# Reshaping a minibinder for ComK

ComK is a Staphylococcus protein associated with competence, the ability to take up DNA. The site considered here combines its N-terminal stretch with nearby strands and the loop between them.

The target sequence, which may be one domain of the protein: MKCISTHSLLYIQTAFSTNVETYIQYEHYAIHLPCTPEKTLHYLLELHQKSYHNQCMLSKNILNIKKFIPIYINEETILFPVTQKRAPIKYFINARNIIGIHSSIHTTMIVFEDGTTIELNIPYTLVTKKWQESLTVGHIIEKTTFY

The starting minibinder, 84 residues long: SLEELASEAKNEEELRELLKEHEDMSASQFIDVVKYMAKKHPEFKNALAEFLALNKKYSKEEKEEVKKVILEEMGIIVELKPKN

Predicted complex (target, then binder):
């Protein structure tokens, strides 16, 4: 697994299949990977000549936050976590592709540009907050590259 | 040949454009492209998966055959998206 694209990426999640630990959903297809979601994220960053540490610190400084840190990869891809580090199922969601977030009785539904949905057992307020923080990080990073 | 021309792409974006220009290629021609690209540019696997997913001409059986070739040659399991 040398290269993984961010083009049309919707989300990354934990998978539980033989020799598969990660599932990446794109707009038209998904791929299954044998490494963890965290290792996948770190690898995507390396492919864009970035590191998790640097991007994490950048977002922490911009947002003044300590947990659930959005990670800027490129103009089309900002991945934010919605689960704790030790959660059994991890999600990294591309804020750039979200068009809606809806509260259900006990869950939150995320709607992506292509109509794909994912339903999460995560508080609505957490998901919406992290989505807006991700867009803020993207705005600030991209504004500073103009100057 | 298509496979040789595809291997001249310098990045995935160029490969996507080249594949788009040759949308009419048969499933067997695309299999040859996948096999050649697995040797020359295994890093372009997402563009190949995307082309397969967006293709409307291949039969279900042909798409399954191509998915198996991508797995065998490039080491990724491709799941074509069901509608949500």
């Amino acid at each position: 697994m040398k290269c993984i694209s961010t083009h049309s990426l919707l989300y990354i999640q934990t998978a539980f299949s033989t020799n598969v630990e990660t599932y990446i959903q794109y707009e038209h297809y998904a791929i299954h990977l044998p490494c963890t979601p965290e290792k996948t994220l770190h690898y995507l960053l390396e492919l864009h000549q970035k590191s998790y540490h640097n991007q994490c610190m950048l977002s922490k400084n911009i947002l003044n936050i300590k947990k659930f840190i959005p990670i800027y990869i490129n103009e089309e891809t900002i991945l934010f976590p919605v689960t704790q580090k030790r959660a059994p199922i991890k999600y990294f969601i591309n804020a750039r592709n979200i068009i809606g977030i809806h509260s259900s009785i006990h869950t939150t539904m995320i709607v992506f540009e292509d109509g794909t949905t994912i339903e999460l057992n995560i508080p609505y307020t957490l998901v919406t907050k992290k989505w807006q923080e991700s867009l803020t990080v993207g705005h600030i990073i991209e504004k500073t590259t103009f100057y | 040949s298509l496979e040789e021309l595809a291997s001249e792409a310098k990045n995935e974006e160029e490969l996507r454009e080249l594949l788009k220009e040759h949308e009419d290629m048969s499933a067997s021609q695309f299999i040859d492209v996948v096999k050649y690209m697995a040797k020359k540019h295994p890093e372009f696997k997402n563009a190949l998966a995307e082309f397969l997913a967006l293709n409307k001409k291949y039969s279900k059986e042909e798409k399954e055959e191509v998915k198996k070739v991508i797995l065998e040659e490039m080491g990724i399991i491709v799941e074509l998206k069901p509608k949500n």

All structures and effects on binding here are computed, not measured. Each mutant is built on the best design so far, called the baseline, and compared with it. Substitutions are always in the binder.

## 1. K81F

Would K81F make the complex more or less stable?

Prediction: More stable.

In a binder loop, K81 forms a salt bridge with target D114 and hydrogen bonds with target E27, H28 and T116. Phenylalanine gives these up to lie against target Q25, H28, Y29 and A30, a patch that may suit a flat ring. K81F joins the baseline.

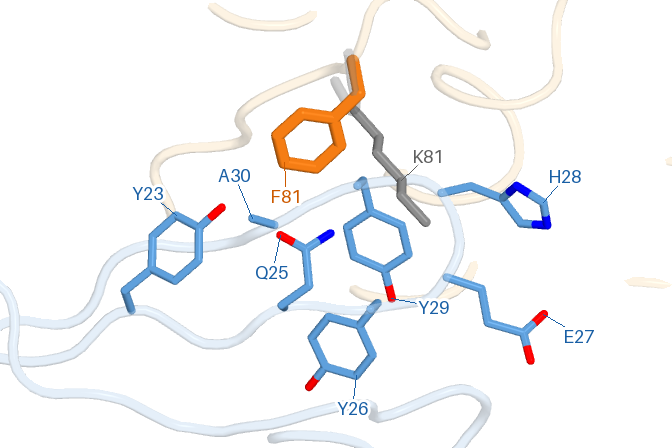
K81F near target Y23 and Q25 through A30, with the old side chain gray, the new one orange and target residues blue. The close-ups each come from a single predicted structure, whose polar contacts are dashed; some don't hold up in repeat predictions, and the text doesn't count them.

## 2. K45P and A49I

Is binding increased, decreased or unchanged by K45P with A49I?

Prediction: Increased.

Both sit in binder helix 4. Proline settles against target C3, which lysine only grazed. Isoleucine offers target Y29 more nonpolar surface than alanine, and binder I76 gains contact with target I31. Closer packing may explain the gain, though neither substitution can be credited alone. Both are kept.

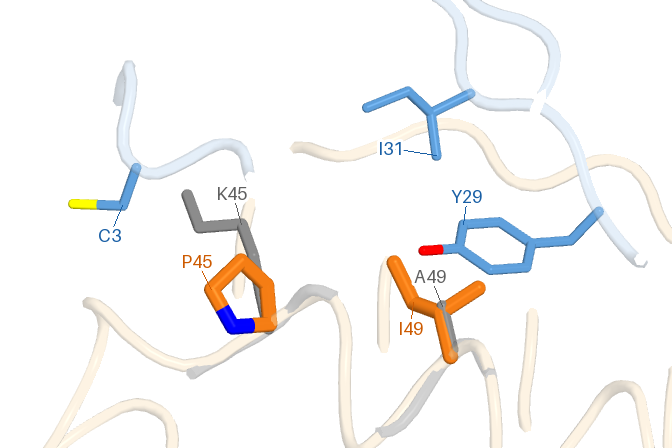
K45P and A49I with target C3, Y29 and I31.

## 3. I49F

Which way does affinity move with I49F?

Prediction: Sharply downward.

The ring still meets target Y29 and also reaches I31, and new contacts appear elsewhere. However, binder N46 loses its hydrogen bond to the target S5 backbone, and binder A53 and E43 leave target Y29 and C3, respectively. The extra bulk probably unseats helix 4. I49 stays.

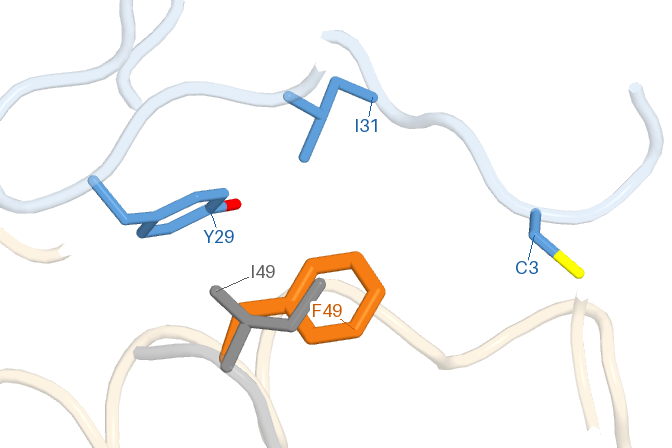
I49F beside target C3, Y29 and I31.

## 4. L54W

What's the binding verdict on L54W?

Prediction: Unfavorable, with weaker binding.

Either side chain on helix 4 rests against target H28, so the larger tryptophan finds no new partner. Binder E50 gains a hydrogen bond to target Y29, but binder F81 loses target Q25, suggesting disturbed packing nearby. The baseline keeps leucine.

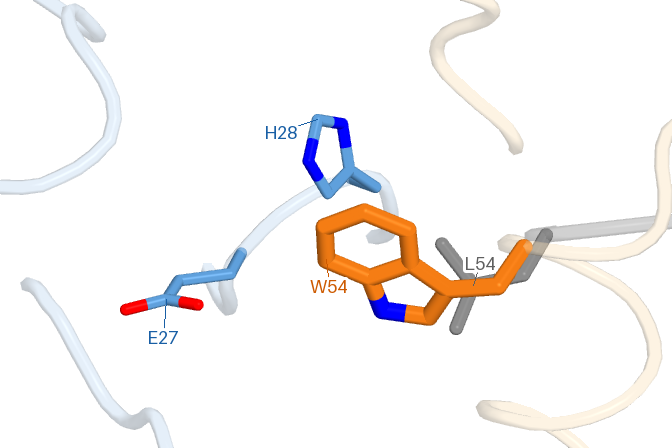
L54W next to target E27 and H28.

## 5. E8K and F81K

If E8K and F81K went into the binder, would the complex be more or less stable?

Prediction: About equally stable.

Position 8, in binder helix 1, has no lasting target contact either way. The restored K81 touches only target H28. Given phenylalanine's earlier advantage, the contacts do not explain this tie; E8K or the altered helix 4 might compensate. Neither substitution is kept.

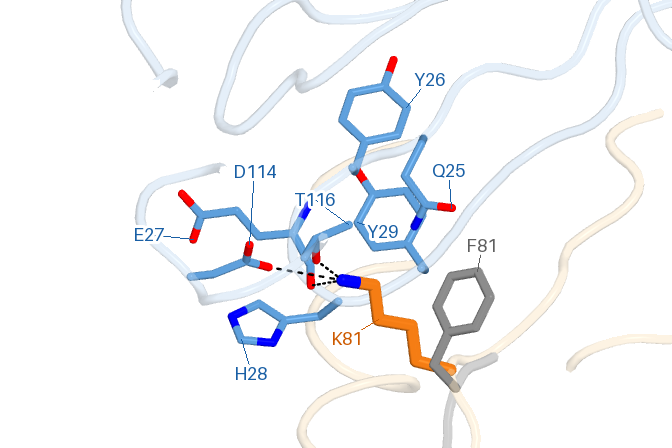
F81K with target Q25 through Y29, D114 and T116.

## 6. P42D

Does P42D increase binding, decrease it or leave it unchanged?

Prediction: Binding increases.

Neither residue at this binder loop position holds a steady target contact, so the effect is probably indirect, perhaps from freeing a backbone that proline constrained. Binder E12 gains a hydrogen bond to target S5, while binder E43 stops packing against target C3. P42D is carried forward.

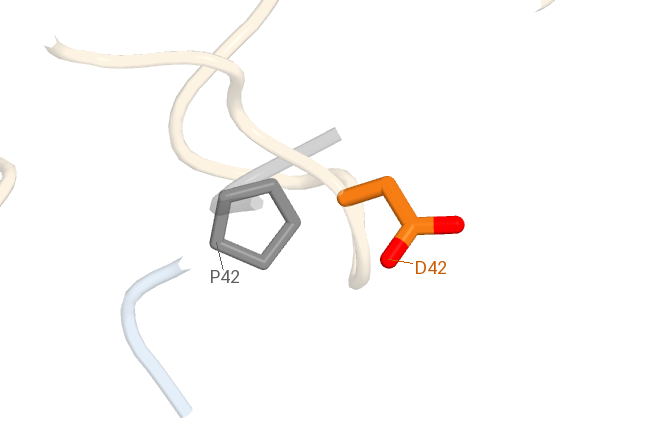
P42D, with the old binder laid onto the new pose and no target residue close enough to draw.

## 7. E79D

In which direction does E79D move affinity?

Prediction: It stays about where it is.

This binder strand residue pairs backbone to backbone with target A30 and hydrogen bonds to target H32. The shorter aspartate preserves both links while its packing shifts from A30 to H32, apparently an even trade. The baseline is unchanged.

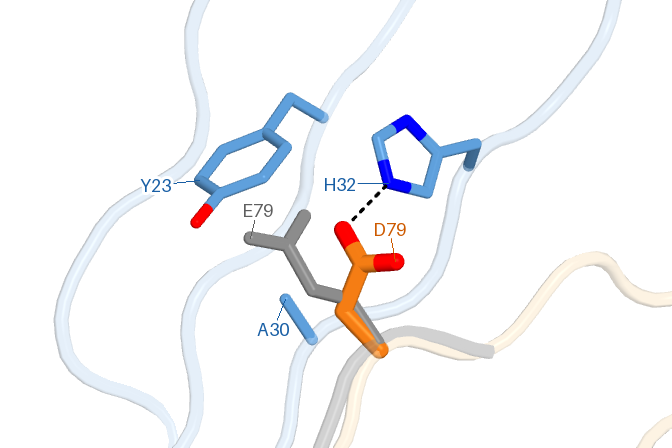
E79D near target Y23, A30 and H32.

## 8. E73H and E79V

What's the verdict on E73H together with E79V?

Prediction: Favorable, with stronger binding.

Position 73, in binder helix 5, makes no steady target contact before or after. V79 gives up the hydrogen bond to target H32 but retains backbone pairing and packing with target A30. Valine's preference for strands could help, although its effect is not isolated. Both substitutions enter the baseline.

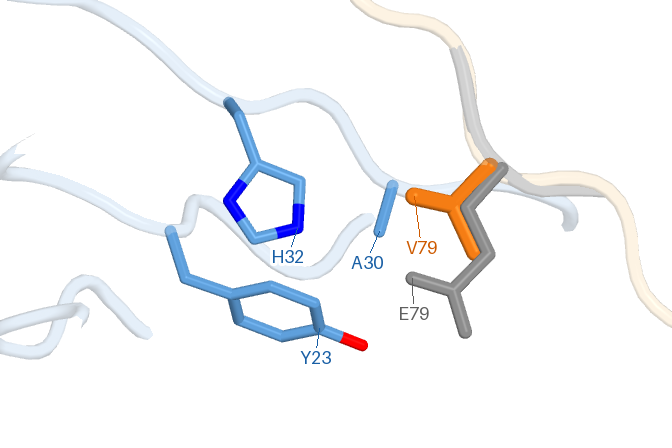
E79V near target Y23, A30 and H32.

## 9. V79N

Would the complex be more or less stable with V79N?

Prediction: Much less stable.

Valine pairs with and leans on target A30, whereas this mutant cannot be placed reliably on the target. Asparagine suits strands poorly, but so does the aspartate tolerated earlier, so the size of the loss remains unexplained. V79 stays.

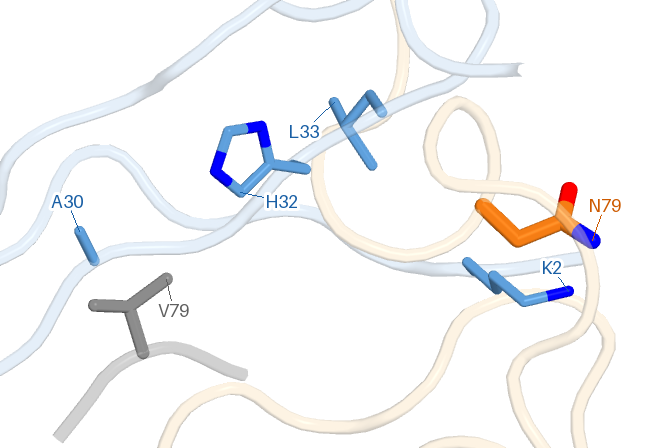
V79N laid onto the earlier design's pose, with target K2, A30, H32 and L33.

## 10. E12N

Is binding increased, decreased or unchanged with E12N?

Prediction: Greatly decreased.

From binder helix 2, E12 hydrogen bonds to target S5. Asparagine only brushes that serine. Shorter and uncharged, it probably lacks the reach or accepting strength to hold the bond. The baseline retains E12.

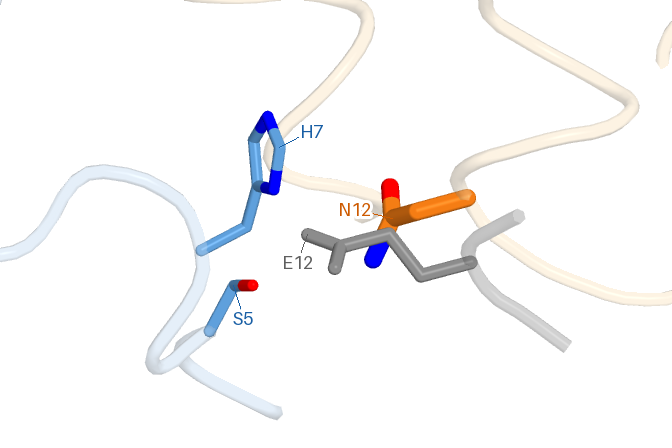
E12N beside target S5 and H7.

## 11. E43S

Where does affinity go with E43S?

Prediction: Essentially nowhere.

Binder loop residue E43 makes backbone hydrogen bonds with target M1 and C3 and lies against K2. Serine keeps just a glancing contact with K2, but the backbone of binder A38 now bonds to that target lysine, possibly compensating. E43S is not adopted.

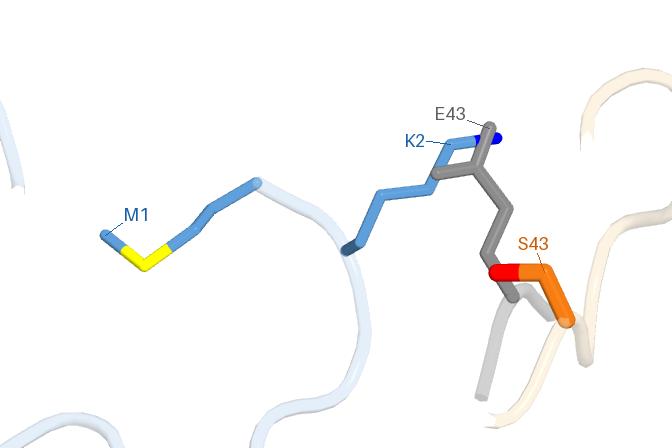
E43S with target M1 and K2.

## 12. N46E

What's the binding verdict on N46E?

Prediction: Unfavorable, with much weaker binding.

From helix 4, binder N46 hydrogen bonds to the target's S5 backbone, Y26 and Y29. Glutamate still bonds to S5 but loses both tyrosines. Binder E12, E43 and E50 also lose contacts. Asparagine's amide can both donate and accept hydrogen bonds, so a longer side chain that only accepts probably cannot serve this network. N46 stays.

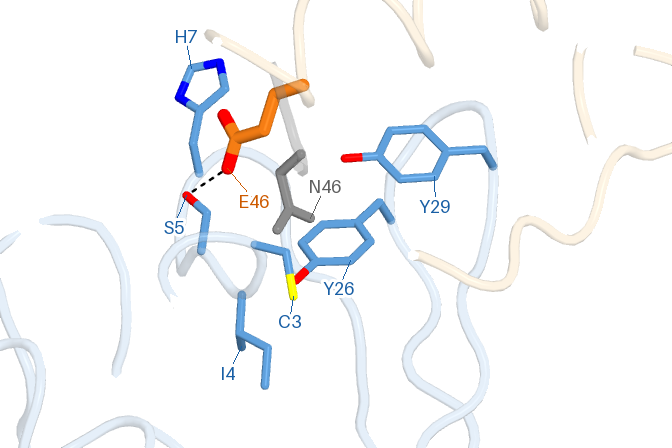
N46E among target C3, I4, S5, H7, Y26 and Y29.

## 13. E43Y and N46I

Would E43Y plus N46I leave the complex more or less stable?

Prediction: Far less stable.

Y43 loses the binder loop's hold on the target N-terminus. I46 touches target S5 and Y29, but its side chain cannot hydrogen bond, and binder E12 loses S5 too. This fits a need for asparagine at 46, though E43Y may contribute. Both are dropped.

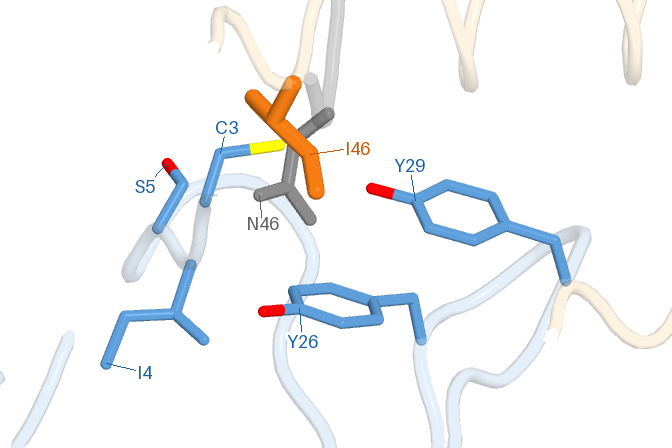
N46I among target C3, I4, S5, Y26 and Y29.

## 14. E50R

Does E50R raise binding, lower it or leave it unchanged?

Prediction: Roughly unchanged.

Both side chains rest on target Y29 from helix 4, although binder E43 stops packing against target K2. Tolerance of the reversed charge suggests that this contact relies on the side chain's hydrocarbon stem. E50 remains.

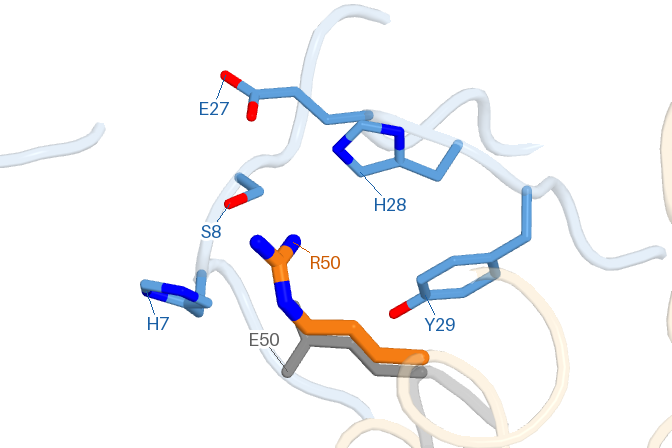
E50R with target H7, S8, E27, H28 and Y29.

## 15. D42A

Which way does D42A shift affinity?

Prediction: It holds about level.

In the current baseline, binder D42 touches target C3. Alanine loses that contact at little apparent cost, suggesting that the earlier gain came from removing proline more than from adding aspartate. The baseline keeps D42.

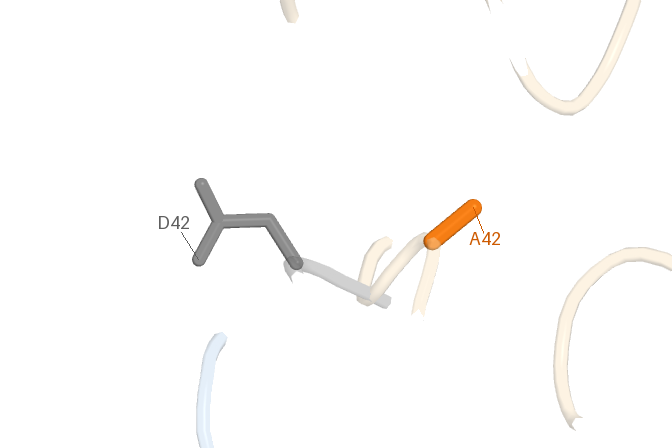
D42A, with the old binder laid onto the new pose and no target residue near enough to show.

## 16. M74R and F81K

What's the verdict on combining M74R and F81K?

Prediction: Strongly unfavorable for binding.

In binder helix 5, M74 bonds through its backbone to target K2, while arginine merely skims target M1. K81 recovers its salt bridge to target D114 but gives up the ring's contacts with target Q25, Y29 and A30. Binder E12 and N46 both lose hydrogen bonds to target S5. Since F81K was tolerated alongside E8K, M74R or the combination may be responsible. Neither is kept.

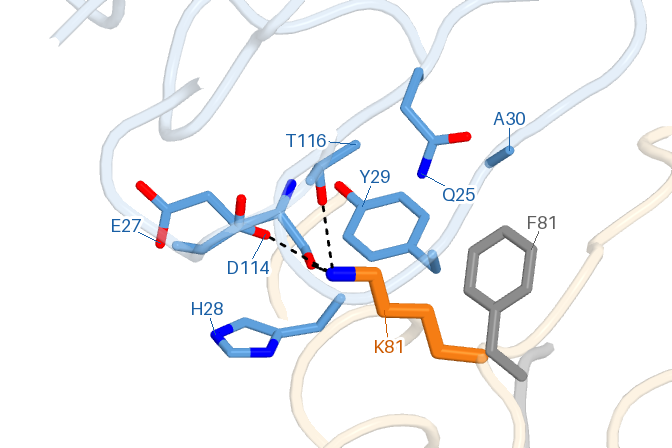
F81K with target Q25, E27 through A30, D114 and T116.

## 17. I49V and V79L

With I49V and V79L, would the complex be more or less stable?

Prediction: Much less stable.

In the baseline, binder I49 meets target Y29 and binder V79 pairs with target A30. The mutant has no dependable binding arrangement to compare. Valine may underfill the helix contact, and leucine may suit the strand less well, but their effects cannot be separated. The baseline stands.

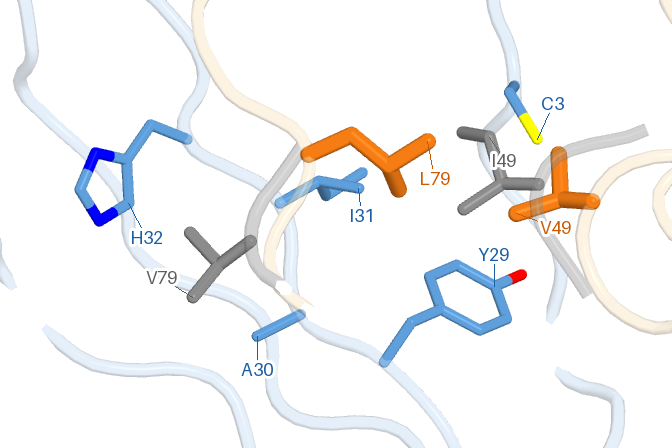
I49V and V79L with target C3 and Y29 through H32.

## 18. E12P and F81V

Is binding increased, decreased or unchanged by E12P with F81V?

Prediction: Greatly decreased.

Proline removes the hydrogen bond from binder helix 2 to target S5. Valine, smaller than phenylalanine, only grazes the target patch around Q25 and H28. Either loss could matter, and the first echoes E12N. Both substitutions are discarded.

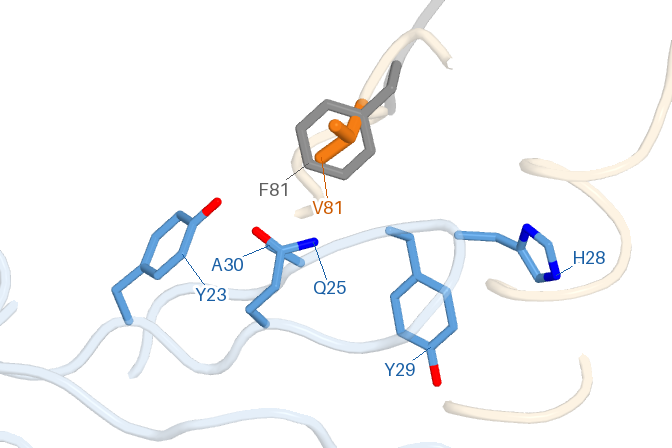
F81V near target Y23, Q25, H28, Y29 and A30.

## The resulting design

The best design is mutant 8, carrying P42D, K45P, A49I, E73H, E79V and K81F. It is predicted to bind far better than the starting design, and its interface is modelled with confidence.

Its sequence: SLEELASEAKNEEELRELLKEHEDMSASQFIDVVKYMAKKHDEFPNALIEFLALNKKYSKEEKEEVKKVILEHMGIIVVLFPKN

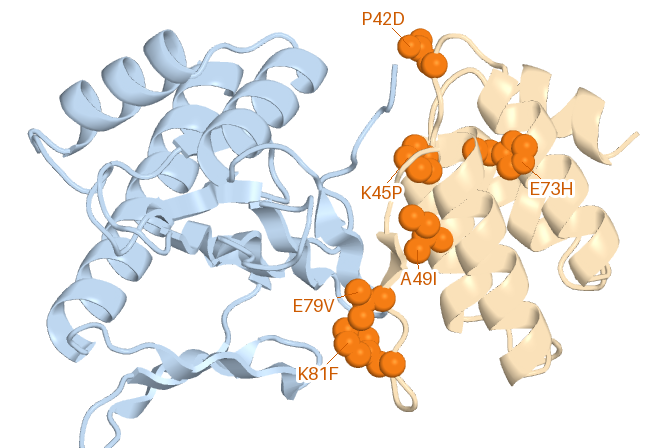
The whole final complex, with the target pale blue, the binder pale orange and side chains that differ from the start as orange spheres.

## What ComK wants from a binder

The predictions favor precise polar contacts around target S5: glutamate at binder position 12, and asparagine at 46, which also links target Y26 and Y29. Beside these, they favor a medium-sized nonpolar side chain at binder 49, with isoleucine resting on target Y29.

The binder strand pairs with target H32 and A30 through the backbones of positions 77 and 79. Valine at 79 is favored in company with H73, and acidic residues are workable there. Phenylalanine at binder 81 covers the adjoining patch, though its advantage over lysine depends on context. Binder positions 42, 43 and 50 are more forgiving, accepting alanine, serine and arginine, respectively.

In the binder, the predictions argue against proline at 42, bulky aromatics at 49 or 54, asparagine at 79, and replacements that break the hydrogen bonds of E12 or N46.